Designing an antibody against a PilZ domain-containing protein

This site on a bacterial PilZ domain-containing protein poses a mixed chemical problem: valines, polar amides and charges of both signs share a patch of strands and loops. An antibody Fv must cover the greasy parts while finding partners for the polar groups it buries. All structures and binding changes here are computed predictions, not experimental observations.

Target: MGEMTQSLEISGVLVNENADSIPCKLVHVSEKGYLEIYTLDPVALGSRFQLVIQTPKIRTGLKVTSVRELGDSYHVEALPEESAMSIKAKIVEQKVRGFLK

Starting antibody: VH: EVQLVESGGGLVQPGGSLRLSCAASGFTFSSNNMHWVRQAPGKGLEWVAGIYNDGGKTYYADSVKGRFTISADTSKNTAYLQMNSLRAEDTAVYYCARQSLGELLAFAYWGQGTLVTVSS VL: DIQMTQSPSSLSASVGDRVTITCRASQFVRDFALAWYQQKPGKAPKLLIYGADDLQSGVPSRFSGSGSGTDFTLTISSLQPEDFATYYCQQSNKKRYTFGQGTKVEIK

Here is the predicted structure of the unmutated complex.
């Protein structure tokens, strides 16, 4: 596809209250204040997780606001407890320092 | 404010049974995320059992599996530990504890403990 | 199960000392699944650090945690009179929890 938009691909984990760990990828930080996340495991609308990313270090609560099934994967929108702008600033800092693509 | 209060401890002979209760307040008990941790006199902490949300999945330390049963009654905001076939080595203070998602499932909330003594 | 071994089992220190306690796991523990607790005699344990290095609300900044994999450390940068207690590490990497055997910090 001819998408010109730069996307993220930052590996992380979603941890739920049942101590399940779901691998995920953070792909976008929206100007509207939400995160876009892909998972291979089902995620329920309205569910709550802690998002854990090591580089940059991000540990924030999420509330799932949208889920779209994409065949064998899921596109998830979630509202973070840590502000999206703070998360984006951390990502930009790591890219500038050469720790992220 | 979250509070956890244990009760039901006491003196019991080997082979006997006790049922411990952990009454919770200060939050909606809509999940079964409760644990029991024990501490023998002068010894360290030992996780004993946990009950998780959705379907009431339960997990036990090998030292108590088959003898102890954890359960919860959300209508009473209470978790239980049924202890059967008690042995001297089960003598301990029993704490209930609640994991917290915001603290990455660490035990952020603890009761004050109830003493169980198993002795002839 | 994952065994957690603390070192030392006890130590004596003076107010103002830097204290370091280590915790070694028998298997890999993801850093988000590692916690530290403080316990004073006759009291329930109190959560100090979660996720290996995040400080629980209300805990003084002289406490810090670090480590990953199998090796984790709790540091008290300048020991205070109220810090004389027993400290425990704990893993929750799987649904079954395991505590270290504890480290008693005593006044010298």
């Amino acid at each position: 596809m001819g998408e010109m938009t730069q996307s993220l691909e930052i590996s992380g984990v979603l941890v739920n209250e049942n101590a399940d760990s779901i691998p995920c990828k953070l792909v976008h930080v929206s100007e509207k204040g939400y995160l876009e996340i892909y998972t291979l495991d089902p995620v329920a609308l309205g569910s709550r997780f802690q998002l854990v990313i090591q580089t940059p270090k991000i540990r924030t609560g999420l509330k799932v606001t949208s889920v779209r099934e994409l065949g064998d994967s899921y596109h998830v929108e979630a509202l973070p407890e840590e502000s999206a702008m703070s998360i984006k600033a951390k990502i930009v800092e790591q890219k500038v320092r050469g720790f992220l693509k | 404010e979250v509070q956890l209060v244990e009760s039901g401890g006491g003196l019991v002979q080997p082979g006997g049974s006790l049922r411990l209760s952990c009454a919770a307040s200060g939050f909606t008990f809509s999940s079964n995320n409760m644990h029991w941790v024990r501490q023998a006199p002068g010894k360290g902490l030992e996780w004993v059992a946990g009950i998780y949300n959705d379907g009431g999945k339960t997990y036990y330390a090998d030292s108590v599996k088959g003898r102890f049963t954890i359960s919860a009654d959300t209508s009473k905001n209470t978790a239980y530990l049924q202890m059967n076939s008690l042995r001297a080595e089960d003598t301990a203070v029993y704490y209930c504890a609640r994991q917290s998602l915001g603290e990455l499932l660490a035990f952020a909330y603890w009761g004050q403990g109830t003493l169980v003594t198993v002795s002839s | 199960d994952i065994q957690m071994t603390q070192s030392p089992s006890s130590l004596s220190a003076s107010v103002g000392d830097r204290v370091t306690i280590t915790c070694r796991a028998s298997q890999f523990v993801r850093d988000f699944a590692l916690a530290w607790y403080q316990q004073k005699p006759g009291k329930a344990p109190k959560l100090l650090i979660y996720g290996a290095d995040d400080l629980q609300s209300g805990v003084p900044s002289r406490f810090s945690g670090s480590g990953s994999g199998t090796d984790f450390t709790l540091t008290i940068s300048s020991l205070q009179p109220e810090d004389f207690a027993t400290y425990y590490c704990q893993q929750s990497n799987k649904k079954r929890y395991t505590f270290g055997q504890g480290t008693k910090v005593e006044i010298k």

Numbering runs sequentially along each chain, not by an antibody scheme. Each trial is compared with the parent sequence, the best design so far.

Trial 1. Q: Heavy-chain Y52 rests on target N18, Q99 hydrogen-bonds to the target's E17 backbone, and L105 covers target V15 and A19. Could Y52F, Q99G and L105N weaken the predicted interaction? A: Unlikely; they should strengthen it, and this variant becomes the parent sequence. F52 keeps N18, G99 has no steady contact, and N105 keeps A19 while hydrogen-bonding to the target's N16 backbone. Light-chain F32 gains target S21, and heavy-chain L101 loses V15. An amide may suit the available backbone better than leucine, though no mutation is isolated.

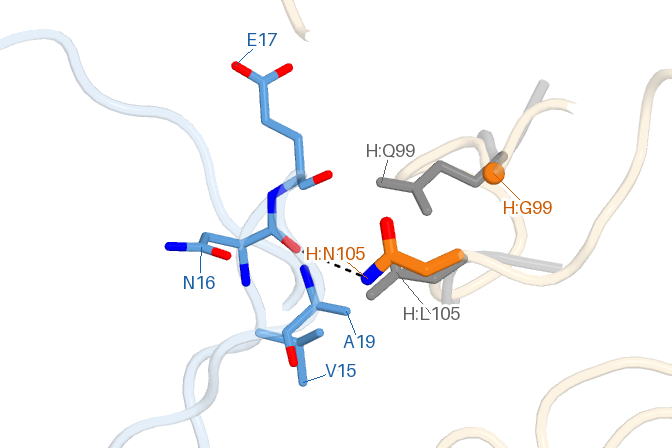
Heavy-chain L105N and Q99G near target V15, N16, E17 and A19, with old side chains gray, new ones orange and target residues blue. These views use one predicted model apiece and draw its polar contacts as dashes; the text follows the consensus of the predictions, so the two can differ.

Trial 2. Q: Heavy-chain N53 lies against target N18, hydrogen-bonding through its backbone. Light-chain G51 makes a backbone hydrogen bond to target R59, and Y97 grazes target A19. In which direction do heavy-chain N53L and light-chain G51Q and Y97W push predicted binding? A: Sharply downward. No reliable pose emerges, so new contacts are unknown. Added bulk, particularly in place of glycine, may crowd the interface.

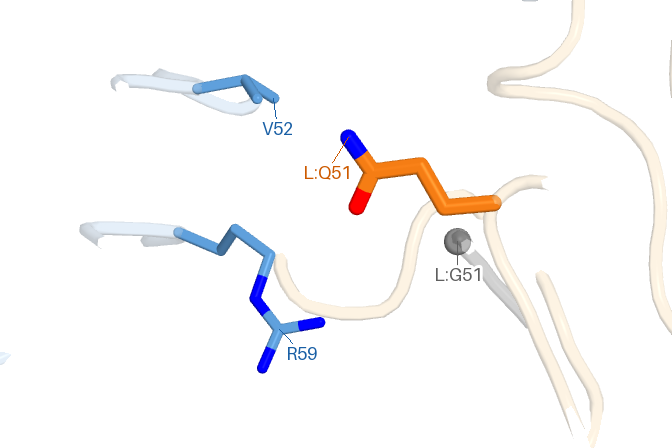
Light-chain G51Q near target V52 and R59.

Trial 3. Q: Heavy-chain F52 and N53 meet target N18, while N105 touches target N16 and A19. Does the F52Y, N53Q, N105G variant hold on more tightly in the model? A: Seemingly not; its predicted grip loosens greatly, and its placement is uncertain. Glycine has no amide side chain to offer the target backbone, which may contribute.

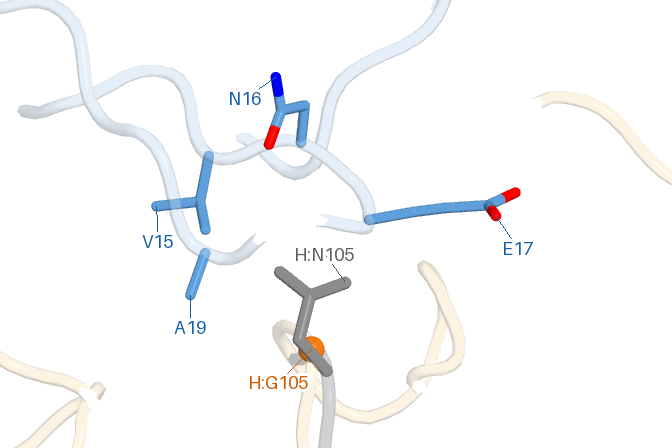
Heavy-chain N105G near target V15, N16, E17 and A19.

Trial 4. Q: Heavy-chain L101 nestles against target N16, E17, F49 and Q50; F52 touches target N18, and N105 meets N16 and A19. Would you expect F52Y, L101G and N105L to push affinity up or down? A: Far down, by prediction, with no dependable pose. Y52 and L105 both occur in the starting complex, so suspicion falls on the packing that G101 removes.

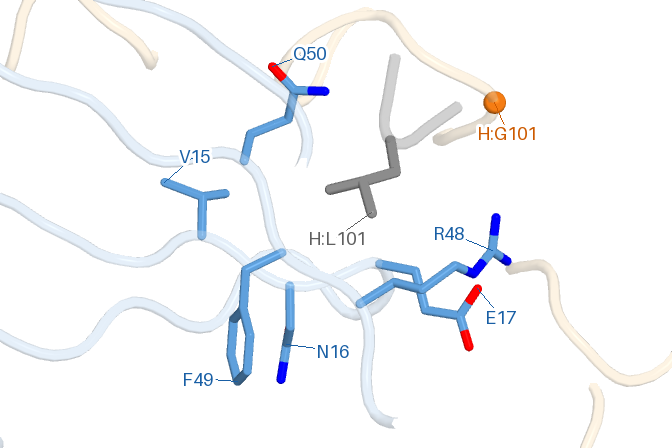
Heavy-chain L101G, overlaid on the parent's pose, near target N16, E17, F49 and Q50.

Trial 5. Q: Light-chain D54 forms salt bridges with target K57 and R59. Heavy-chain F52 touches target N18, and L101 meets N16, E17, F49 and Q50. If heavy-chain F52Y and L101H and light-chain D54K were the only differences, would predicted binding remain the same? A: No, it would fall steeply. The model cannot settle on a pose. Lysine facing positive residues probably brings repulsion, and histidine may pack less well than leucine.

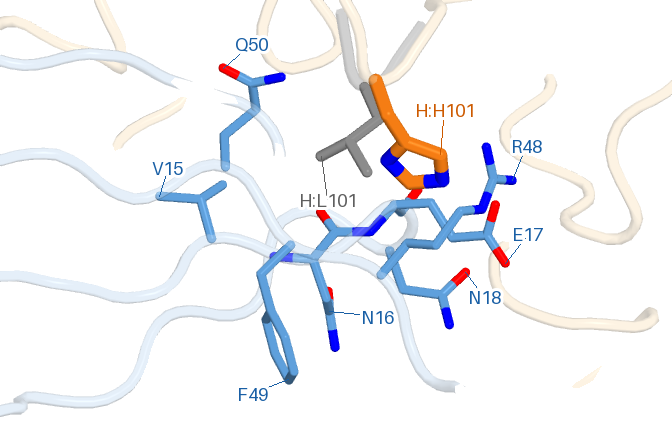
Heavy-chain L101H, overlaid on the parent's pose, near target N16, E17, F49 and Q50.

Trial 6. Q: Heavy-chain L104 leans on target Q50 and R59. Light-chain G51 also meets R59, and D54 pairs with target K57 and R59. Could heavy-chain L104F with light-chain G51P and D54E weaken the predicted interaction? A: Yes, it likely weakens it severely, leaving no trustworthy pose. The charge is preserved, but proline restricts the backbone and the other side chains grow, perhaps spoiling the fit around R59.

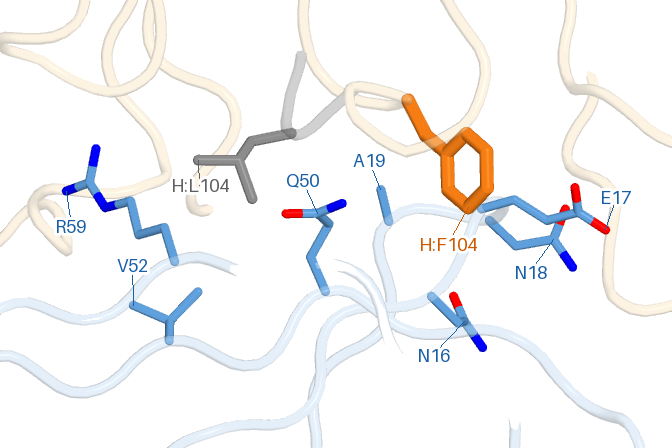
Heavy-chain L104F, overlaid on the parent's pose, near target Q50, V52 and R59.

Trial 7. Q: Heavy-chain F52 contacts target N18, N105 meets target N16 and A19, and light-chain Y97 brushes A19. In which direction do heavy-chain F52L and N105F and light-chain Y97M push predicted binding? A: Strongly downward, with the pose unresolved. Phenylalanine cannot reproduce N105's side-chain hydrogen bonding, though the rings removed elsewhere could matter too.

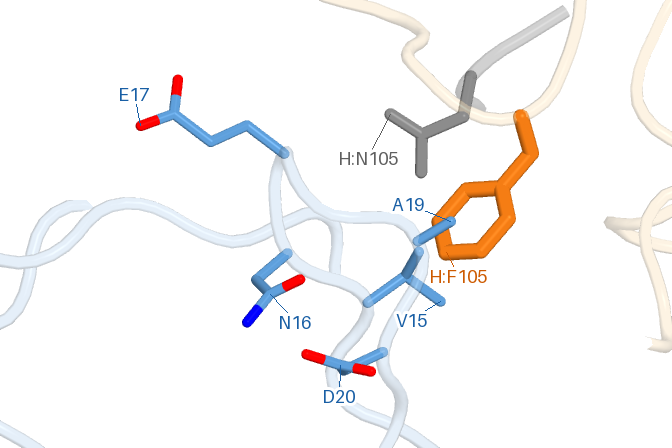
Heavy-chain N105F, overlaid on the parent's pose, near target V15, N16 and A19.

Trial 8. Q: Heavy-chain N53 contacts target N18, K57 has no steady partner, and N105 bonds to the target's N16 backbone. Does the N53S, K57N, N105E variant hold on more tightly in the model? A: Seemingly not; its predicted grip is far looser, and no convincing pose appears. Glutamate may sit badly near the target's acidic E17 and D20.

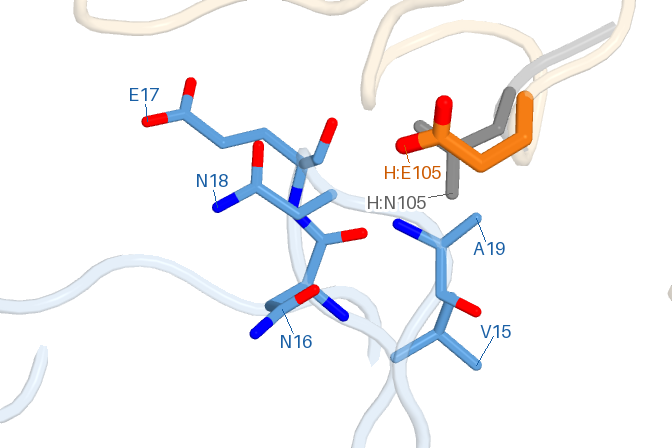
Heavy-chain N105E, overlaid on the parent's pose, near target N16, E17 and A19.

Trial 9. Q: Heavy-chain N53 touches target N18, and light-chain F32 covers target V13, V15, S21 and V52. What is your view: do heavy-chain N53A and light-chain F32Q push predicted affinity up or down? A: Down, by a wide margin. The complex has no reliable arrangement. Glutamine is plausibly a poor cover for valines, and alanine offers N18 less surface.

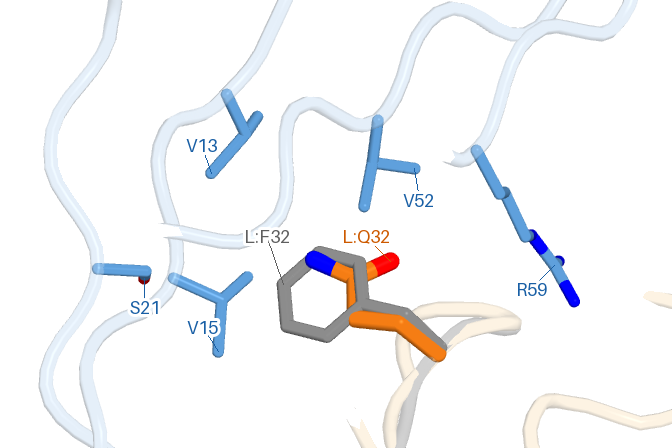
Light-chain F32Q, overlaid on the parent's pose, near target V13, V15, S21 and V52.

Trial 10. Q: Heavy-chain L104 contacts target Q50 and R59, light-chain F32 covers the target's valines, and light-chain framework Y50 skims R59. With heavy-chain L104I and light-chain F32Y and Y50E, would predicted binding remain the same? A: No, it would drop greatly, without a credible pose. An acid near R59 is not enough here; perhaps the altered branching or the hydroxyl near the valines disrupts packing.

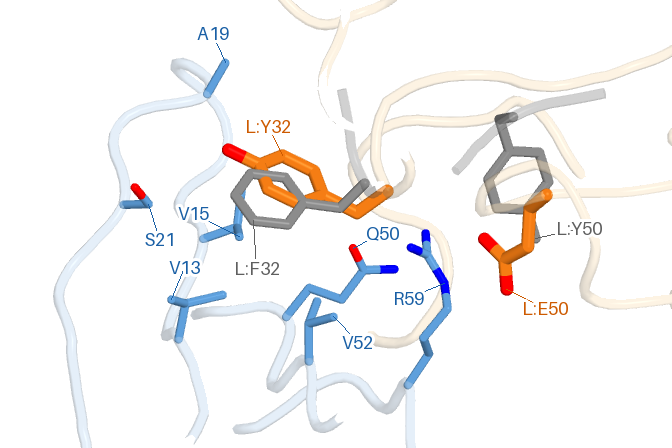
Light-chain F32Y and Y50E near target V13, V15, V52 and R59.

Trial 11. Q: Heavy-chain L104 rests against target Q50 and R59, and light-chain Y97 just reaches target A19. Could heavy-chain L104K and light-chain Y97F weaken the predicted interaction? A: Yes, it likely weakens it greatly. The pose is uncertain, but a positive charge beside R59 is a plausible cause.

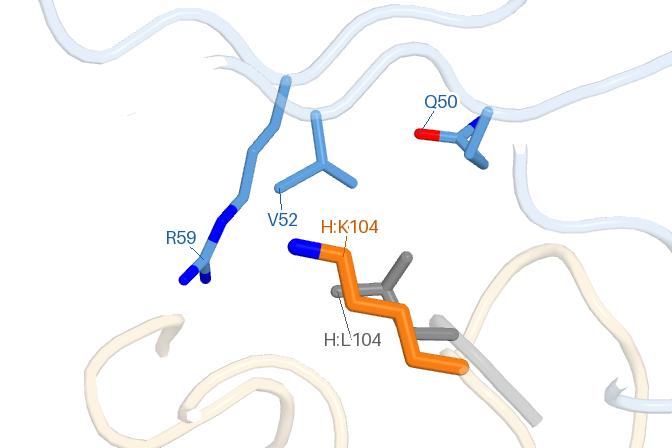
Heavy-chain L104K, overlaid on the parent's pose, near target Q50, V52 and R59.

Trial 12. Q: Heavy-chain L101 touches target N16, E17, F49 and Q50. Light-chain F32 covers the target's valines, and Y50 grazes target R59. In which direction do heavy-chain L101D and light-chain F32V and Y50T push predicted binding? A: Steeply downward, with no clear pose. Each side chain shrinks, probably costing packing, and aspartate may repel E17.

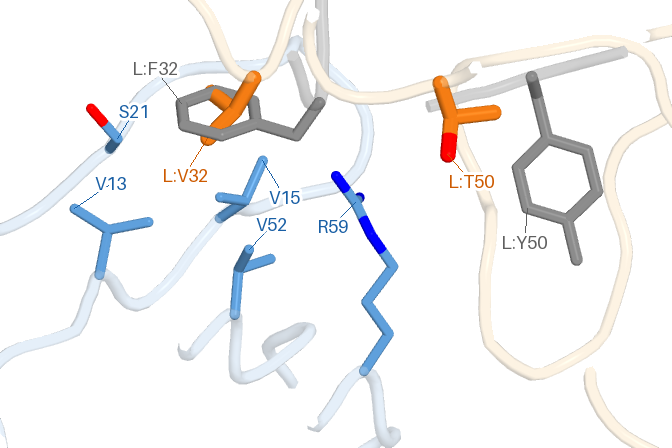
Light-chain F32V and Y50T near target V13, V15, V52 and R59.

Trial 13. Q: Light-chain D31 forms a salt bridge with target R59, while D53 and D54 each pair with target K57 and R59. Does the D31N, D53E, D54Y variant hold on more tightly in the model? A: Seemingly not; its predicted grip loosens greatly. N31 touches target Q54, E53 pairs only with K57, and Y54 lies against K57 and R59. R59 gains hydrogen bonds from light-chain Y50 and the heavy-chain G102 backbone, but these apparently cannot replace its lost salt bridges.

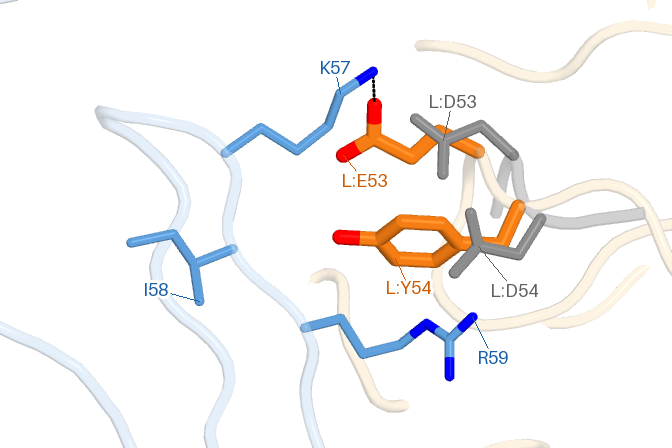
Light-chain D54Y and D53E near target K57, I58 and R59.

Trial 14. Q: Heavy-chain L101 meets target N16, E17, F49 and Q50, and light-chain F32 covers target V13, V15, S21 and V52. Would you expect heavy-chain L101F and light-chain F32A to push affinity up or down? A: Down, the model predicts. F101 keeps leucine's contacts and adds target R48, and heavy-chain L104 gains V52. However, A32 only grazes V15, and light-chain D31 loses its salt bridge to R59. Uncovering the valines probably outweighs the gains.

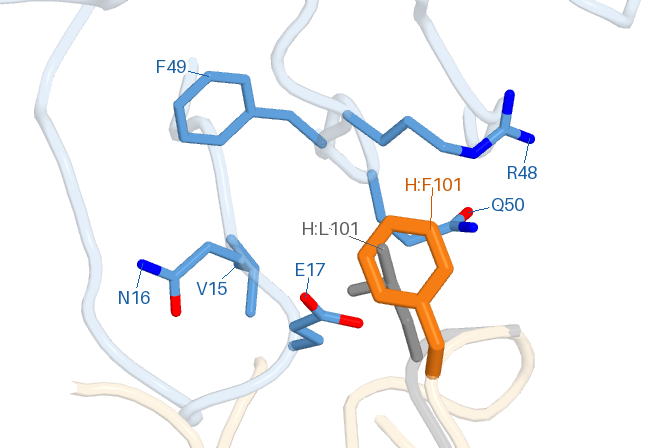
Heavy-chain L101F near target N16, E17, R48, F49 and Q50.

Trial 15. Q: Heavy-chain K57 has no steady target contact, and light-chain Y97 only brushes target A19. If heavy-chain K57R and light-chain Y97L were the only differences, would predicted binding remain the same? A: No, it would decrease sharply, with no dependable pose. The contacts do not explain this loss.

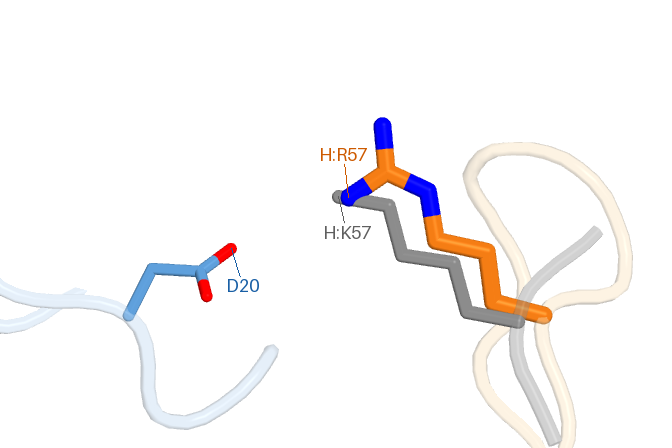
Heavy-chain K57R, overlaid on the parent's pose, shown with target D20.

Trial 16. Q: Heavy-chain D54 has no steady target contact, and G102 skims target Q50. Could heavy-chain D54K and G102E weaken the predicted interaction? A: Unlikely; they should strengthen it, and both are carried forward. E102 forms a salt bridge with target R48, while K54 still has no steady partner. The new charge pair is the likely reason, though neither mutation is tested alone.

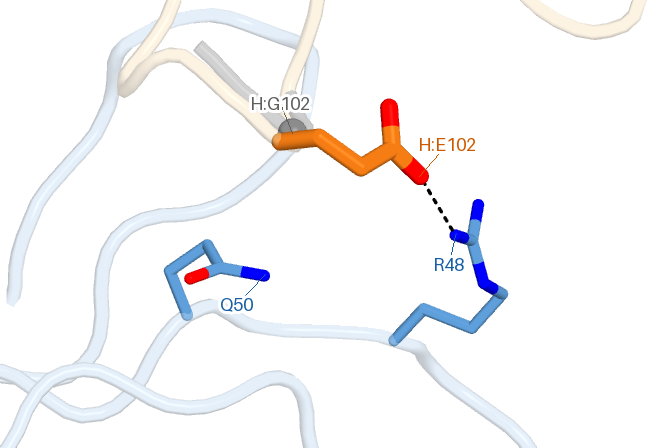
Heavy-chain G102E near target R48 and Q50.

The best design overall comes from trial 16 and carries heavy-chain Y52F, D54K, Q99G, G102E and L105N. It is predicted to bind far better than the starting antibody, with a confidently modelled interface.

Final antibody: VH: EVQLVESGGGLVQPGGSLRLSCAASGFTFSSNNMHWVRQAPGKGLEWVAGIFNKGGKTYYADSVKGRFTISADTSKNTAYLQMNSLRAEDTAVYYCARGSLEELNAFAYWGQGTLVTVSS VL: DIQMTQSPSSLSASVGDRVTITCRASQFVRDFALAWYQQKPGKAPKLLIYGADDLQSGVPSRFSGSGSGTDFTLTISSLQPEDFATYYCQQSNKKRYTFGQGTKVEIK

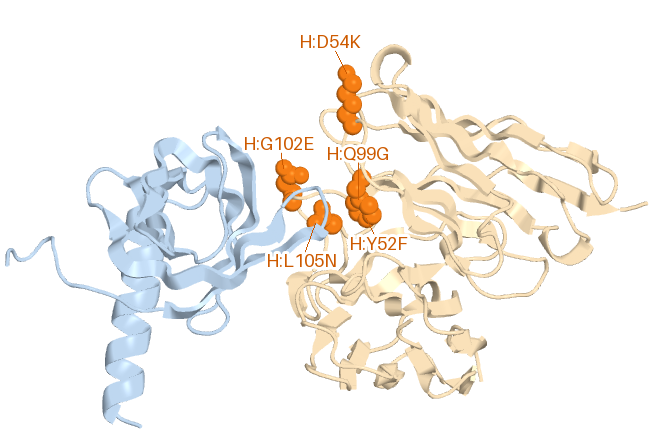
The final complex, with the target pale blue, the antibody pale orange and side chains that differ from the start as orange spheres.

What does this target want? The predictions favor acids facing its basic residues: light-chain D31, D53 and D54 around target K57 and R59, and heavy-chain E102 opposite target R48. They favor hydrophobic packing from light-chain F32 over the target's valines, heavy-chain L101 beside target F49, and heavy-chain L104 against target Q50 and R59. Along target N16 to A19, they favor heavy-chain F52 for packing and N33, N53 and N105 for hydrogen bonds.

They argue against positive charge near target R59, shrinking the hydrophobic side chains or making them polar, and replacing light-chain G51. Even light-chain Y97, with its faint contact, is replaced only in variants that fare far worse. Because every trial combines mutations, these preferences remain inferences for any single position.